# Fitting a helical minibinder to a PTS EIIA domain

How does a protein cover a greasy patch bordered by charges and polar loops? Nonpolar side chains need burying, while polar groups that lose their water need new partners. That is the problem posed by this site on a PTS EIIA type-2 domain-containing protein from Pediococcus stilesii. All structures and binding outcomes here come from computation, with nothing measured.

The target: MIKVEYVELKQQIKSDVVNEEISRQVEIFFGINAKEALASIEKRNLSGTTKIEKDFYLPHVETNAQEQGILLIHYYDLNNTKQTALVMVVNSRNPDKKLEEIMGILLNSKNINKMKHCNSNEEFRRLIQEGD

The starting binder, a 79-residue minibinder: QNNISSFYMLFLLDLVIVVFILEEIEELIEELEEEEDEEEKEEIIEEILEKIEAVVENMQLPKEYLEAFEEEIKRRRRQ

This is the structural model for those sequences.
Amino acid sequence: MIKVEYVELKQQIKSDVVNEEISRQVEIFFGINAKEALASIEKRNLSGTTKIEKDFYLPHVETNAQEQGILLIHYYDLNNTKQTALVMVVNSRNPDKKLEEIMGILLNSKNINKMKHCNSNEEFRRLIQEGD
Amino acid sequence: QNNISSFYMLFLLDLVIVVFILEEIEELIEELEEEEDEEEKEEIIEEILEKIEAVVENMQLPKEYLEAFEEEIKRRRRQ
Repeated sequence: MIKVEYVELKQQIKSDVVNEEISRQVEIFFGINAKEALASIEKRNLSGTTKIEKDFYLPHVETNAQEQGILLIHYYDLNNTKQTALVMVVNSRNPDKKLEEIMGILLNSKNINKMKHCNSNEEFRRLIQEGD
Repeated sequence: QNNISSFYMLFLLDLVIVVFILEEIEELIEELEEEEDEEEKEEIIEEILEKIEAVVENMQLPKEYLEAFEEEIKRRRRQ
């Protein structure tokens, strides 16, 4: 079973510590060590951006843990501009097929826009259900 | 098991990112063709060039996945 979680971070976050904050949220929701999550995000970013639309990022966390899923994060930059990160948490040695299906539902312009305007975990989960 | 399915999922996700950037470039080109203000045109051009750079960089990772996949297939043929 995969986890589907949502969080809004209401304080402004400097760009150079955003990935640390994202990693801390991954630890809270998935139990993955924050430093390991950060290393995974930054390792992927060395190979190119995960920004797929204006103010929308797709951070990658690879893990050996059984818990896989997605975490939708809203946060604000120093200009108070809303930012959205859809964090993918995957066990690359044993990927859950439902995670692939959910990402296929979400990664289009219509649903990315809906994720930018999501306000709760219930709303995020409903978006996934309606897209099936 | 370091298997084909794990390469496939990561390859597809990274390829999706490239496709989204390419779609943004297409939209910016349409904006550029309709923009009349030279200062705004220059800003659009700079954004397009930045995104082209991002595409080139992000294409390296799908290539690496395909090379790893090819080596795995060759290994299985030898067995």

The binder meets the target with two helices. Changes are always to the binder, and each variant is compared with the baseline, the best design so far.

## 1. Positions 13, 20, 21 and 24

Q: Does binding survive L to E at position 13, F to L at 20, I to E at 21 and E to Y at 24? L13 rests on target M88, and F20 on target I52, L107, N108 and I112. I21 and E24 skim the target's 49–54 loop.

A: No, predicted binding suffers, and no reliable pose emerges. Putting a charge against the target's methionine is one plausible cost.

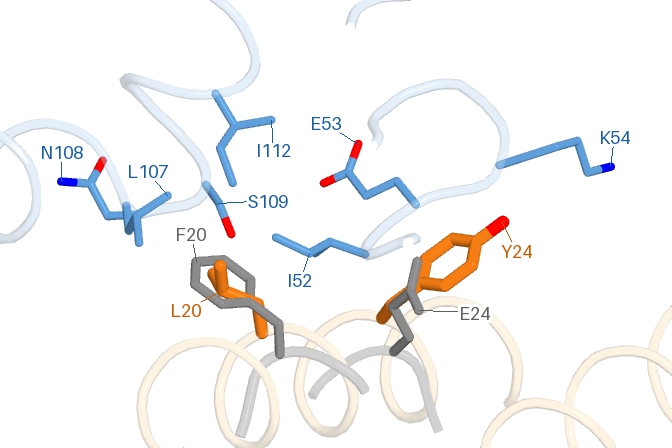
F to L at 20 and E to Y at 24 near target I52, E53 and L107, with old side chains gray, new ones orange and target residues blue. Each close-up shows one of several predicted models, with close polar atoms joined by dashes; the text counts only contacts that most of the models share.

## 2. Positions 17 and 57

Q: What follows from I to S at position 17 and E to L at 57? I17 lies against target T50, I52 and L58, and E57 against target S47 and G48.

A: Weaker engagement is predicted, with the binder's placement uncertain. Serine may be too small and polar for that nonpolar patch.

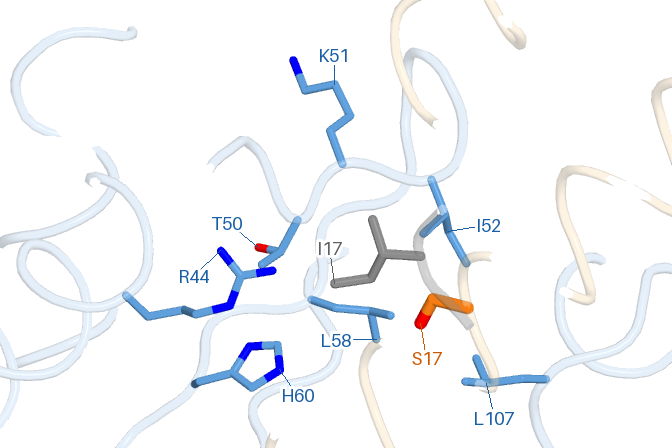
I to S at 17 near target T50, I52 and L58.

## 3. Positions 14, 21, 54 and 57

Q: Is it a gain or a loss to combine D to T at position 14, I to Q at 21, A to G at 54 and E to D at 57? D14 forms a salt bridge with target R44 and a hydrogen bond with target H60. I21, A54 and E57 face the target's 47–51 stretch.

A: Seemingly a wash in the predictions, so the baseline stays. T14 hydrogen bonds to target R44, while Q21 and D57 touch only lightly. Binder S6 loses its hydrogen bond to target S92, but binder Y8 gains one to target E100, perhaps compensating.

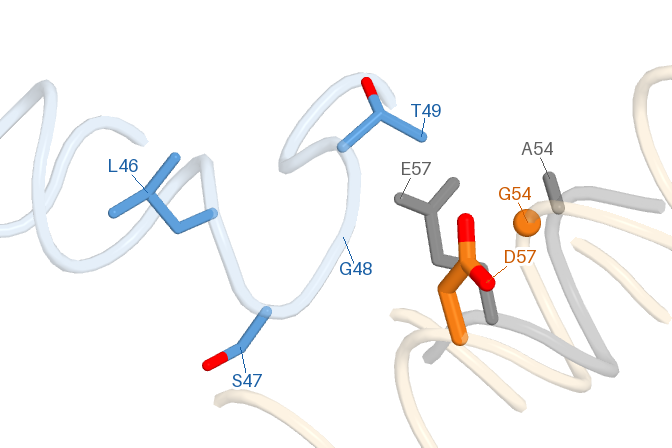
E to D at 57 and A to G at 54 near target S47, G48 and T49.

## 4. Positions 6, 16 and 17

Q: Do S to D at position 6, V to H at 16 and I to F at 17 leave binding intact? S6 hydrogen bonds to the backbone of target S92, V16 touches target L107, and I17 meets target T50, I52 and L58.

A: No, modelled binding weakens and the pose is unresolved. Larger rings may crowd the spaces that valine and isoleucine fill.

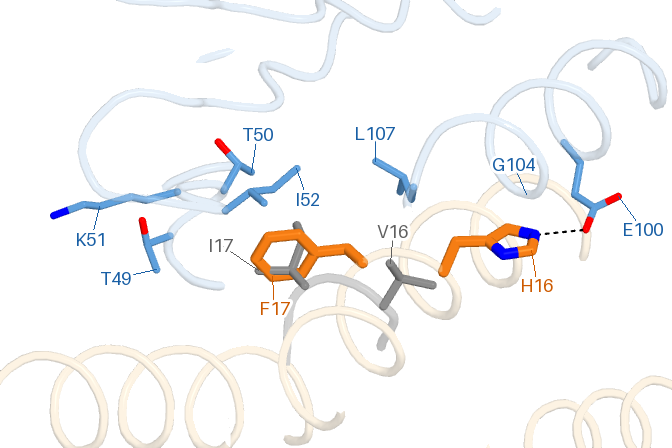
I to F at 17 and V to H at 16 near target T50, I52 and L107.

## 5. Positions 20 and 24

Q: What should we expect from F to H at position 20 and E to I at 24? F20 covers target I52, L107 and I112, while E24 brushes target I52, E53 and K54.

A: Probably weaker engagement, with no dependable pose computed. Histidine keeps a ring, but its polar nitrogens may suit these greasy neighbors poorly.

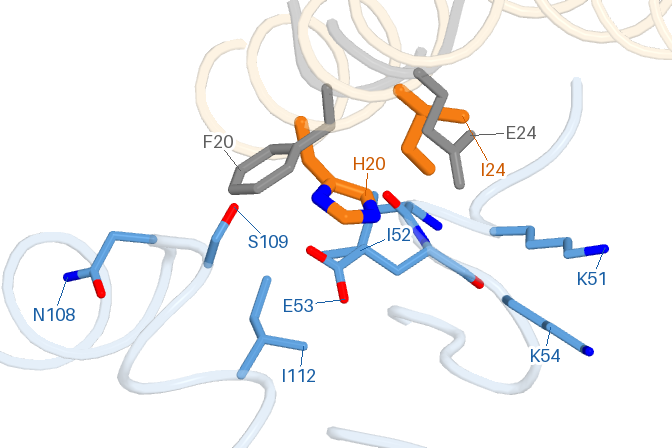
F to H at 20 and E to I at 24, overlaid on the earlier pose, near target I52, E53 and I112.

## 6. Positions 12, 13 and 58

Q: Do L to M at position 12, L to A at 13 and N to G at 58 help or hurt? L12 grazes target E100, L13 sits on target M88, and N58 hydrogen bonds to target R44.

A: They appear to hurt, and the model finds no convincing placement. Alanine offers less surface to bury, while glycine removes a hydrogen bonding side chain and can loosen a helix.

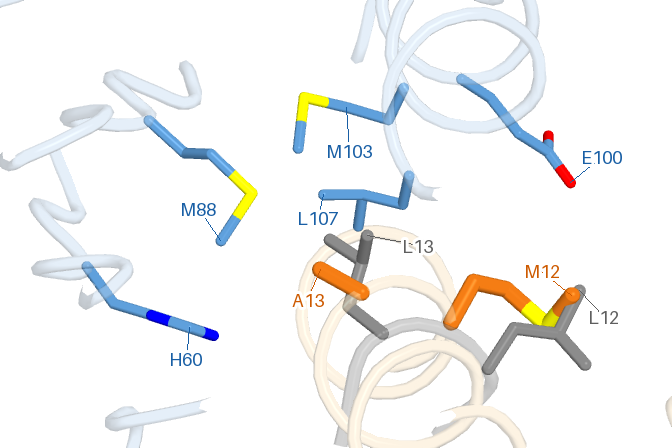
L to A at 13 and L to M at 12 near target M88, E100 and M103.

## 7. Positions 14 and 17

Q: Does binding withstand D to Q at position 14 and I to L at 17? D14 pairs with target R44 and H60, and I17 contacts target T50, I52 and L58.

A: No, predicted binding falls, without a trustworthy pose. Variant 3 tolerates losing the charge at 14, so glutamine's length or leucine's different branching may matter more.

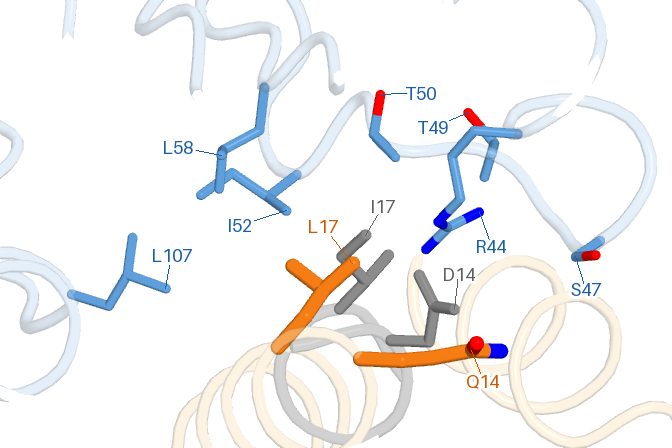
I to L at 17 and D to Q at 14 near target R44, I52 and L58.

## 8. Positions 9, 20, 21 and 61

Q: What comes of M to A at position 9, F to G at 20, I to V at 21 and L to M at 61? M9 meets target P95, L99 and E100, and F20 the patch around target L107. I21 skims target T49 and K51, and L61 touches target R44 and S47.

A: Weaker engagement is expected, and the pose is uncertain. Trimming both 9 and 20 probably strips packing from both ends of the first helix's binding face.

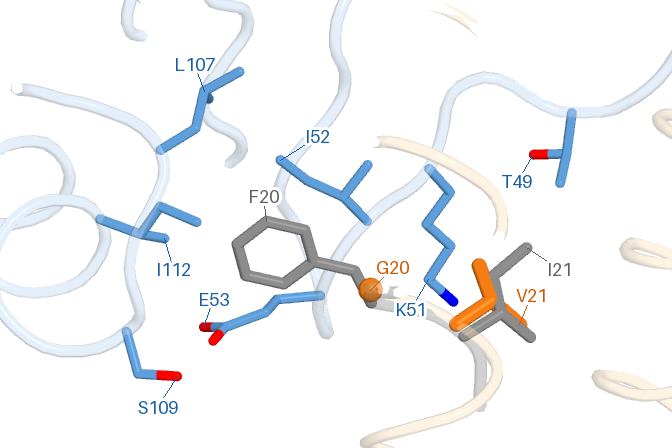
F to G at 20 and I to V at 21, overlaid on the earlier pose, near target K51, I52 and L107.

## 9. Positions 8, 14, 17 and 20

Q: Gain or loss: Y to R at position 8, D to G at 14, I to K at 17 and F to E at 20? Y8 brushes target E100, D14 pairs with target R44, and I17 and F20 flank target I52.

A: A predicted loss, with no settled pose. Charges at 17 and 20 would likely be costly to bury.

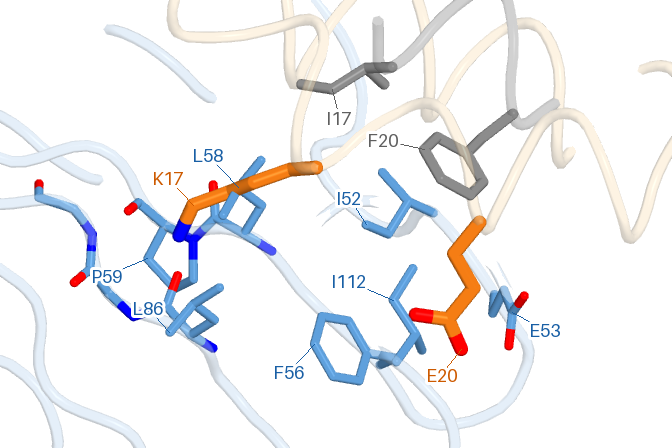
F to E at 20 and I to K at 17, overlaid on the earlier pose, near target I52, L58 and I112.

## 10. Positions 20, 47, 49 and 51

Q: Is binding preserved by F to L at position 20, E to Q at 47, L to K at 49 and K to F at 51? F20 contacts target I52, L107, N108 and I112. The others, on the second helix, have no lasting target contact.

A: Yes, and predicted binding improves, making this the baseline. L20 keeps target I52, L107 and I112, while binder F51 now lies against target K51, I52 and E53. Binder Q47 grazes target K54, and binder K49 stays clear. The added aromatic surface may explain the gain, though no change is isolated.

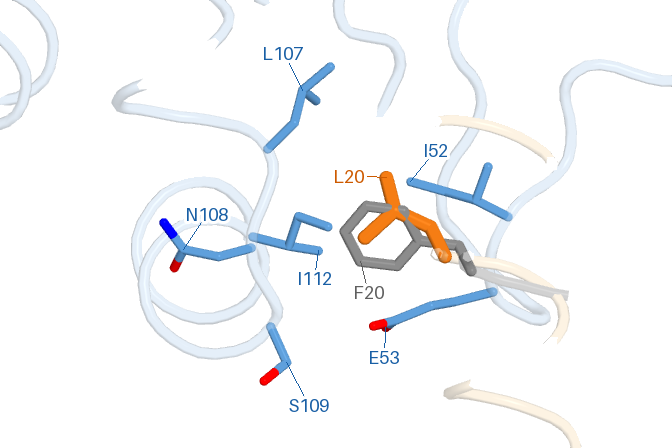
F to L at 20 near target I52, L107 and I112.

## 11. Positions 20, 24, 51 and 61

Q: What is the consequence of L to Y at position 20, E to K at 24, F to L at 51 and L to M at 61? L20 and F51 both touch target I52, E24 sits near the like-charged target E53, and L61 has no steady partner.

A: Much weaker predicted engagement, with no credible pose. Any benefit from reversing the charge may be swamped by tyrosine's bulk and hydroxyl or by losing the ring at 51.

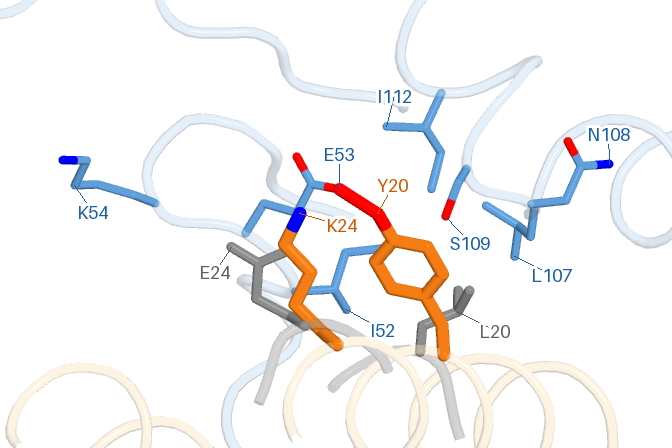
L to Y at 20 and E to K at 24 near target I52, E53 and L107.

## 12. Positions 10 and 20

Q: Are L to N at position 10 and L to H at 20 a gain or a loss? L10 lightly meets target E62, V90 and S92, while L20 nestles against target I52, L107 and I112.

A: A large predicted loss, and the placement becomes doubtful. Together with variant 5, this suggests histidine is too polar for position 20, though asparagine may share the blame.

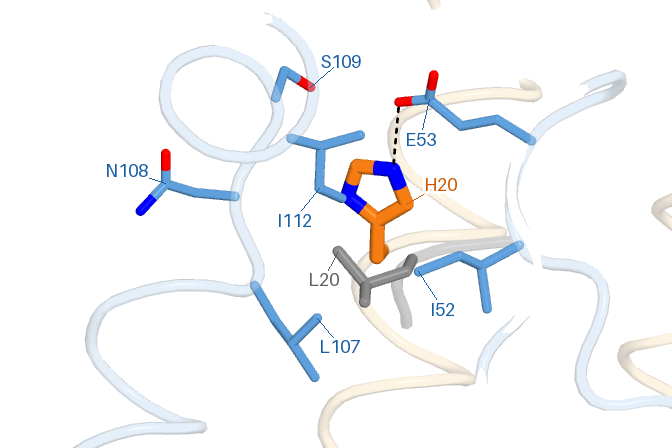
L to H at 20 near target I52, L107 and I112.

## 13. Positions 9 and 17

Q: Do M to F at position 9 and I to V at 17 leave binding intact? M9 contacts target V90, P95, L99 and E100, and I17 leans on target L58.

A: Yes, modelled binding strengthens, and both changes enter the baseline. F9 keeps the same neighbors, perhaps filling the space more firmly with its rigid ring. V17 only brushes its surroundings, including target I52 and L58, but retains isoleucine's branching next to the backbone.

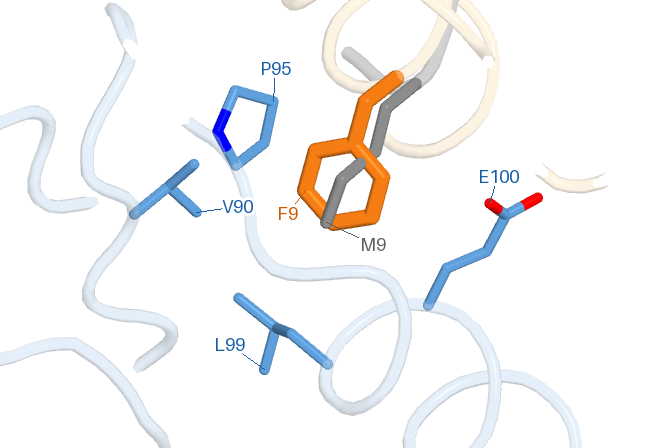
M to F at 9 near target V90, P95, L99 and E100.

## 14. Positions 21 and 27

Q: How does engagement respond to I to Y at position 21 and E to Q at 27? I21 rests on target I52, and E27 lies near the like-charged target E53.

A: It is predicted to drop sharply, leaving no reliable pose. Removing a repulsion should be harmless, so the likelier cause is tyrosine crowding the target loop.

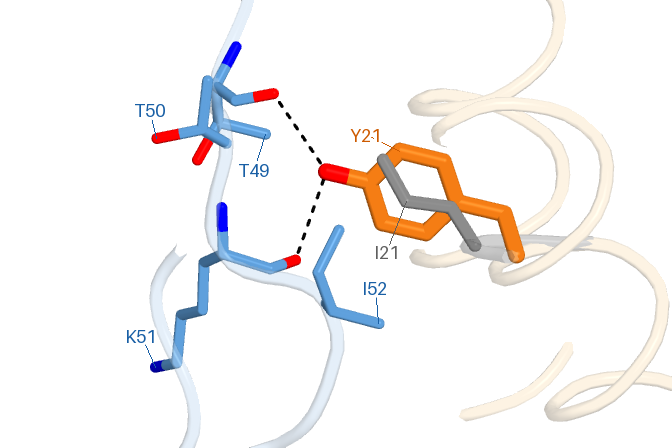
I to Y at 21 near target T49, K51 and I52.

## 15. Positions 2 and 20

Q: Do N to D at position 2 and L to E at 20 help or hurt? N2 has no regular partner, while L20 touches target I52, L107 and I112.

A: The prediction is a loss. D2 stays away from the target, and E20 still meets target I52 and L107 but loses I112. A carboxylate probably pays heavily for shedding water here.

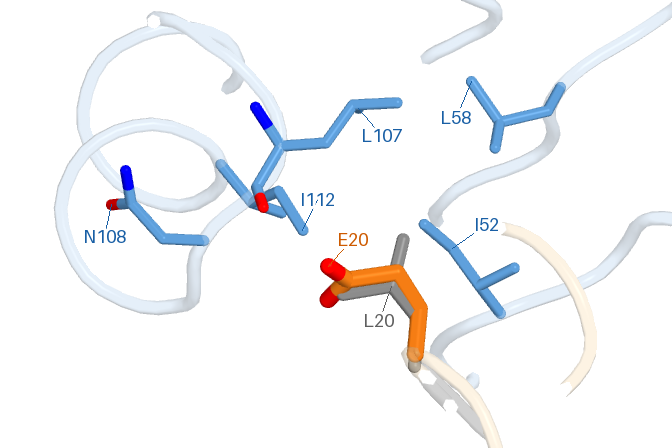
L to E at 20 near target I52, L107 and I112.

## 16. Positions 10 and 21

Q: Does binding survive L to F at position 10 and I to Q at 21? L10 just reaches target E62, and I21 sits on target I52.

A: Yes, predicted binding improves, and this becomes the baseline. F10 lies across target E62, V90 and S92. Q21 keeps target I52 and hydrogen bonds to the backbone of target T49 and K51, as suits an amide beside a loop. Binder F9 and L13 also reach target M103. Glutamine makes no such bonds in variant 3, so its value probably depends on context.

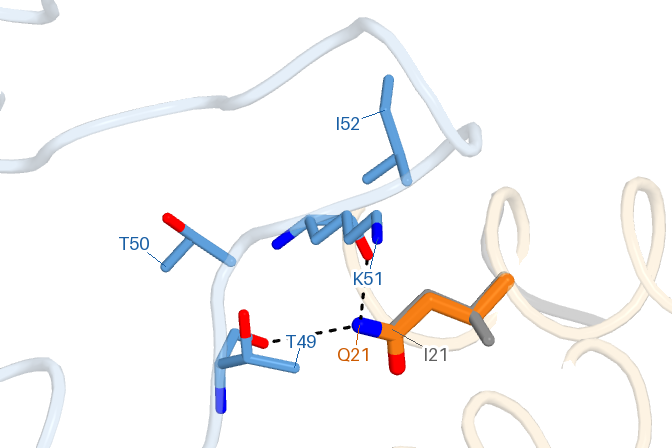
I to Q at 21 near target T49, K51 and I52.

## 17. Positions 1, 9, 20 and 57

Q: What follows from Q to A at position 1, F to Q at 9, L to I at 20 and E to Y at 57? Q1 grazes target R93, and F9 sits among target V90, P95, L99, E100 and M103. L20 meets target I52, L107 and I112, and E57 target S47 and G48.

A: Far weaker engagement is predicted. I20 keeps its partners, but A1 loses contact, Y57 touches only lightly, and Q9 merely skims target P95 and E100. Vacating the nonpolar pocket at 9 is the likeliest cost.

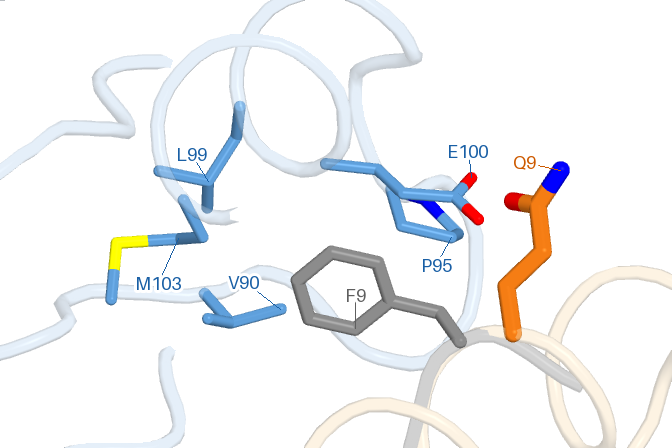
F to Q at 9 near target V90, P95, L99 and M103.

## 18. Positions 9 and 20

Q: Gain or loss: F to I at position 9 and L to I at 20? F9 spans target V90, P95, L99, E100 and M103, while L20 contacts target I52, L107 and I112.

A: Seemingly a loss, by the model. I20 holds the same neighbors, whereas I9 no longer packs against target E100 or M103. Being nonpolar may not suffice at 9 without the reach to fill the pocket.

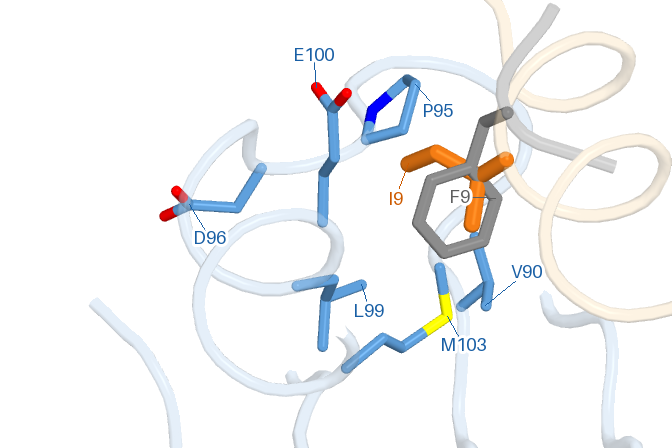
F to I at 9 near target V90, L99, E100 and M103.

## 19. Positions 61, 68 and 69

Q: Do L to R at position 61, A to L at 68 and F to M at 69 leave binding intact? L61 touches target S47, and the other two make no lasting target contact.

A: Yes, computed binding improves, and all three changes are kept. R61 hydrogen bonds to target S47 and lies along target R44, which may outweigh their like charges. L68 and M69 stay off the target, so contacts cannot explain any part they play.

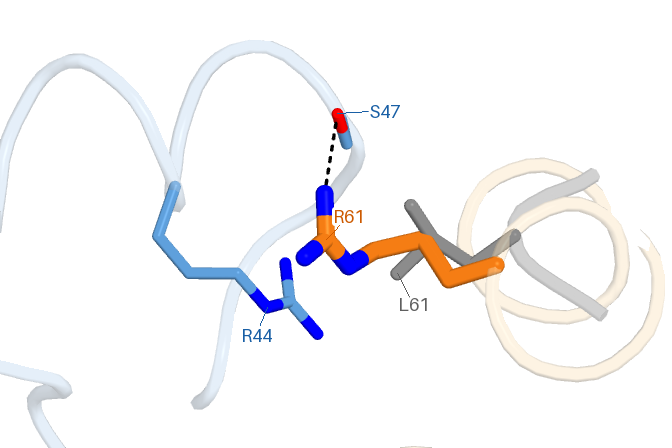
L to R at 61 near target R44 and S47.

## What this target wants

Variant 19 is the best design, carrying the changes from variants 10, 13 and 16 as well. Its interface is modelled with confidence, and its predicted binding is far better than the starting design's.

Its sequence: QNNISSFYFFFLLDLVVVVLQLEEIEELIEELEEEEDEEEKEEIIEQIKEFIEAVVENMQRPKEYLELMEEEIKRRRRQ

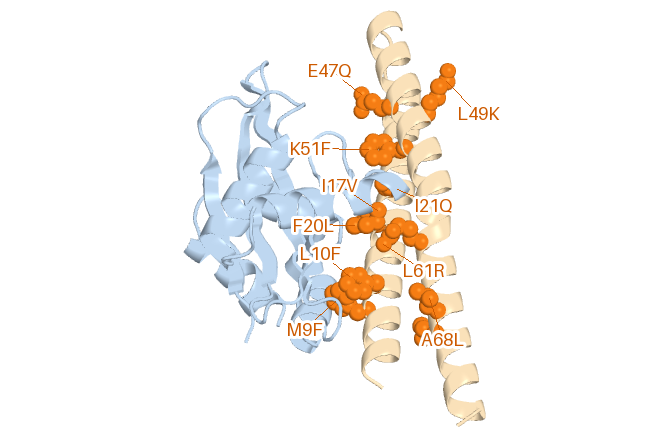
The final complex, with the target pale blue, the binder pale orange and side chains that differ from the start as orange spheres.

The predictions favor a nonpolar stripe along the binder's first helix. That means phenylalanine at 9 against target V90, L99 and M103, another at 10 beside it, leucine at 13 on target M88, and valine at 16 on target L107. Position 17 seems to suit valine or isoleucine, and 20 a nonpolar residue such as leucine. On the second helix, phenylalanine at 51 covers the target loop around I52.

Around this stripe, the models favor hydrogen bonding partners: binder S6 and Q21 for the target backbone, D14 for target R44 and H60, N58 for target R44, and R61 for target S47.

They argue against polar or charged residues at 9, 13, 17 and 20, shrinking 9 or 13, and large rings at 17 or 21. Because every variant combines several changes, these preferences remain inferences.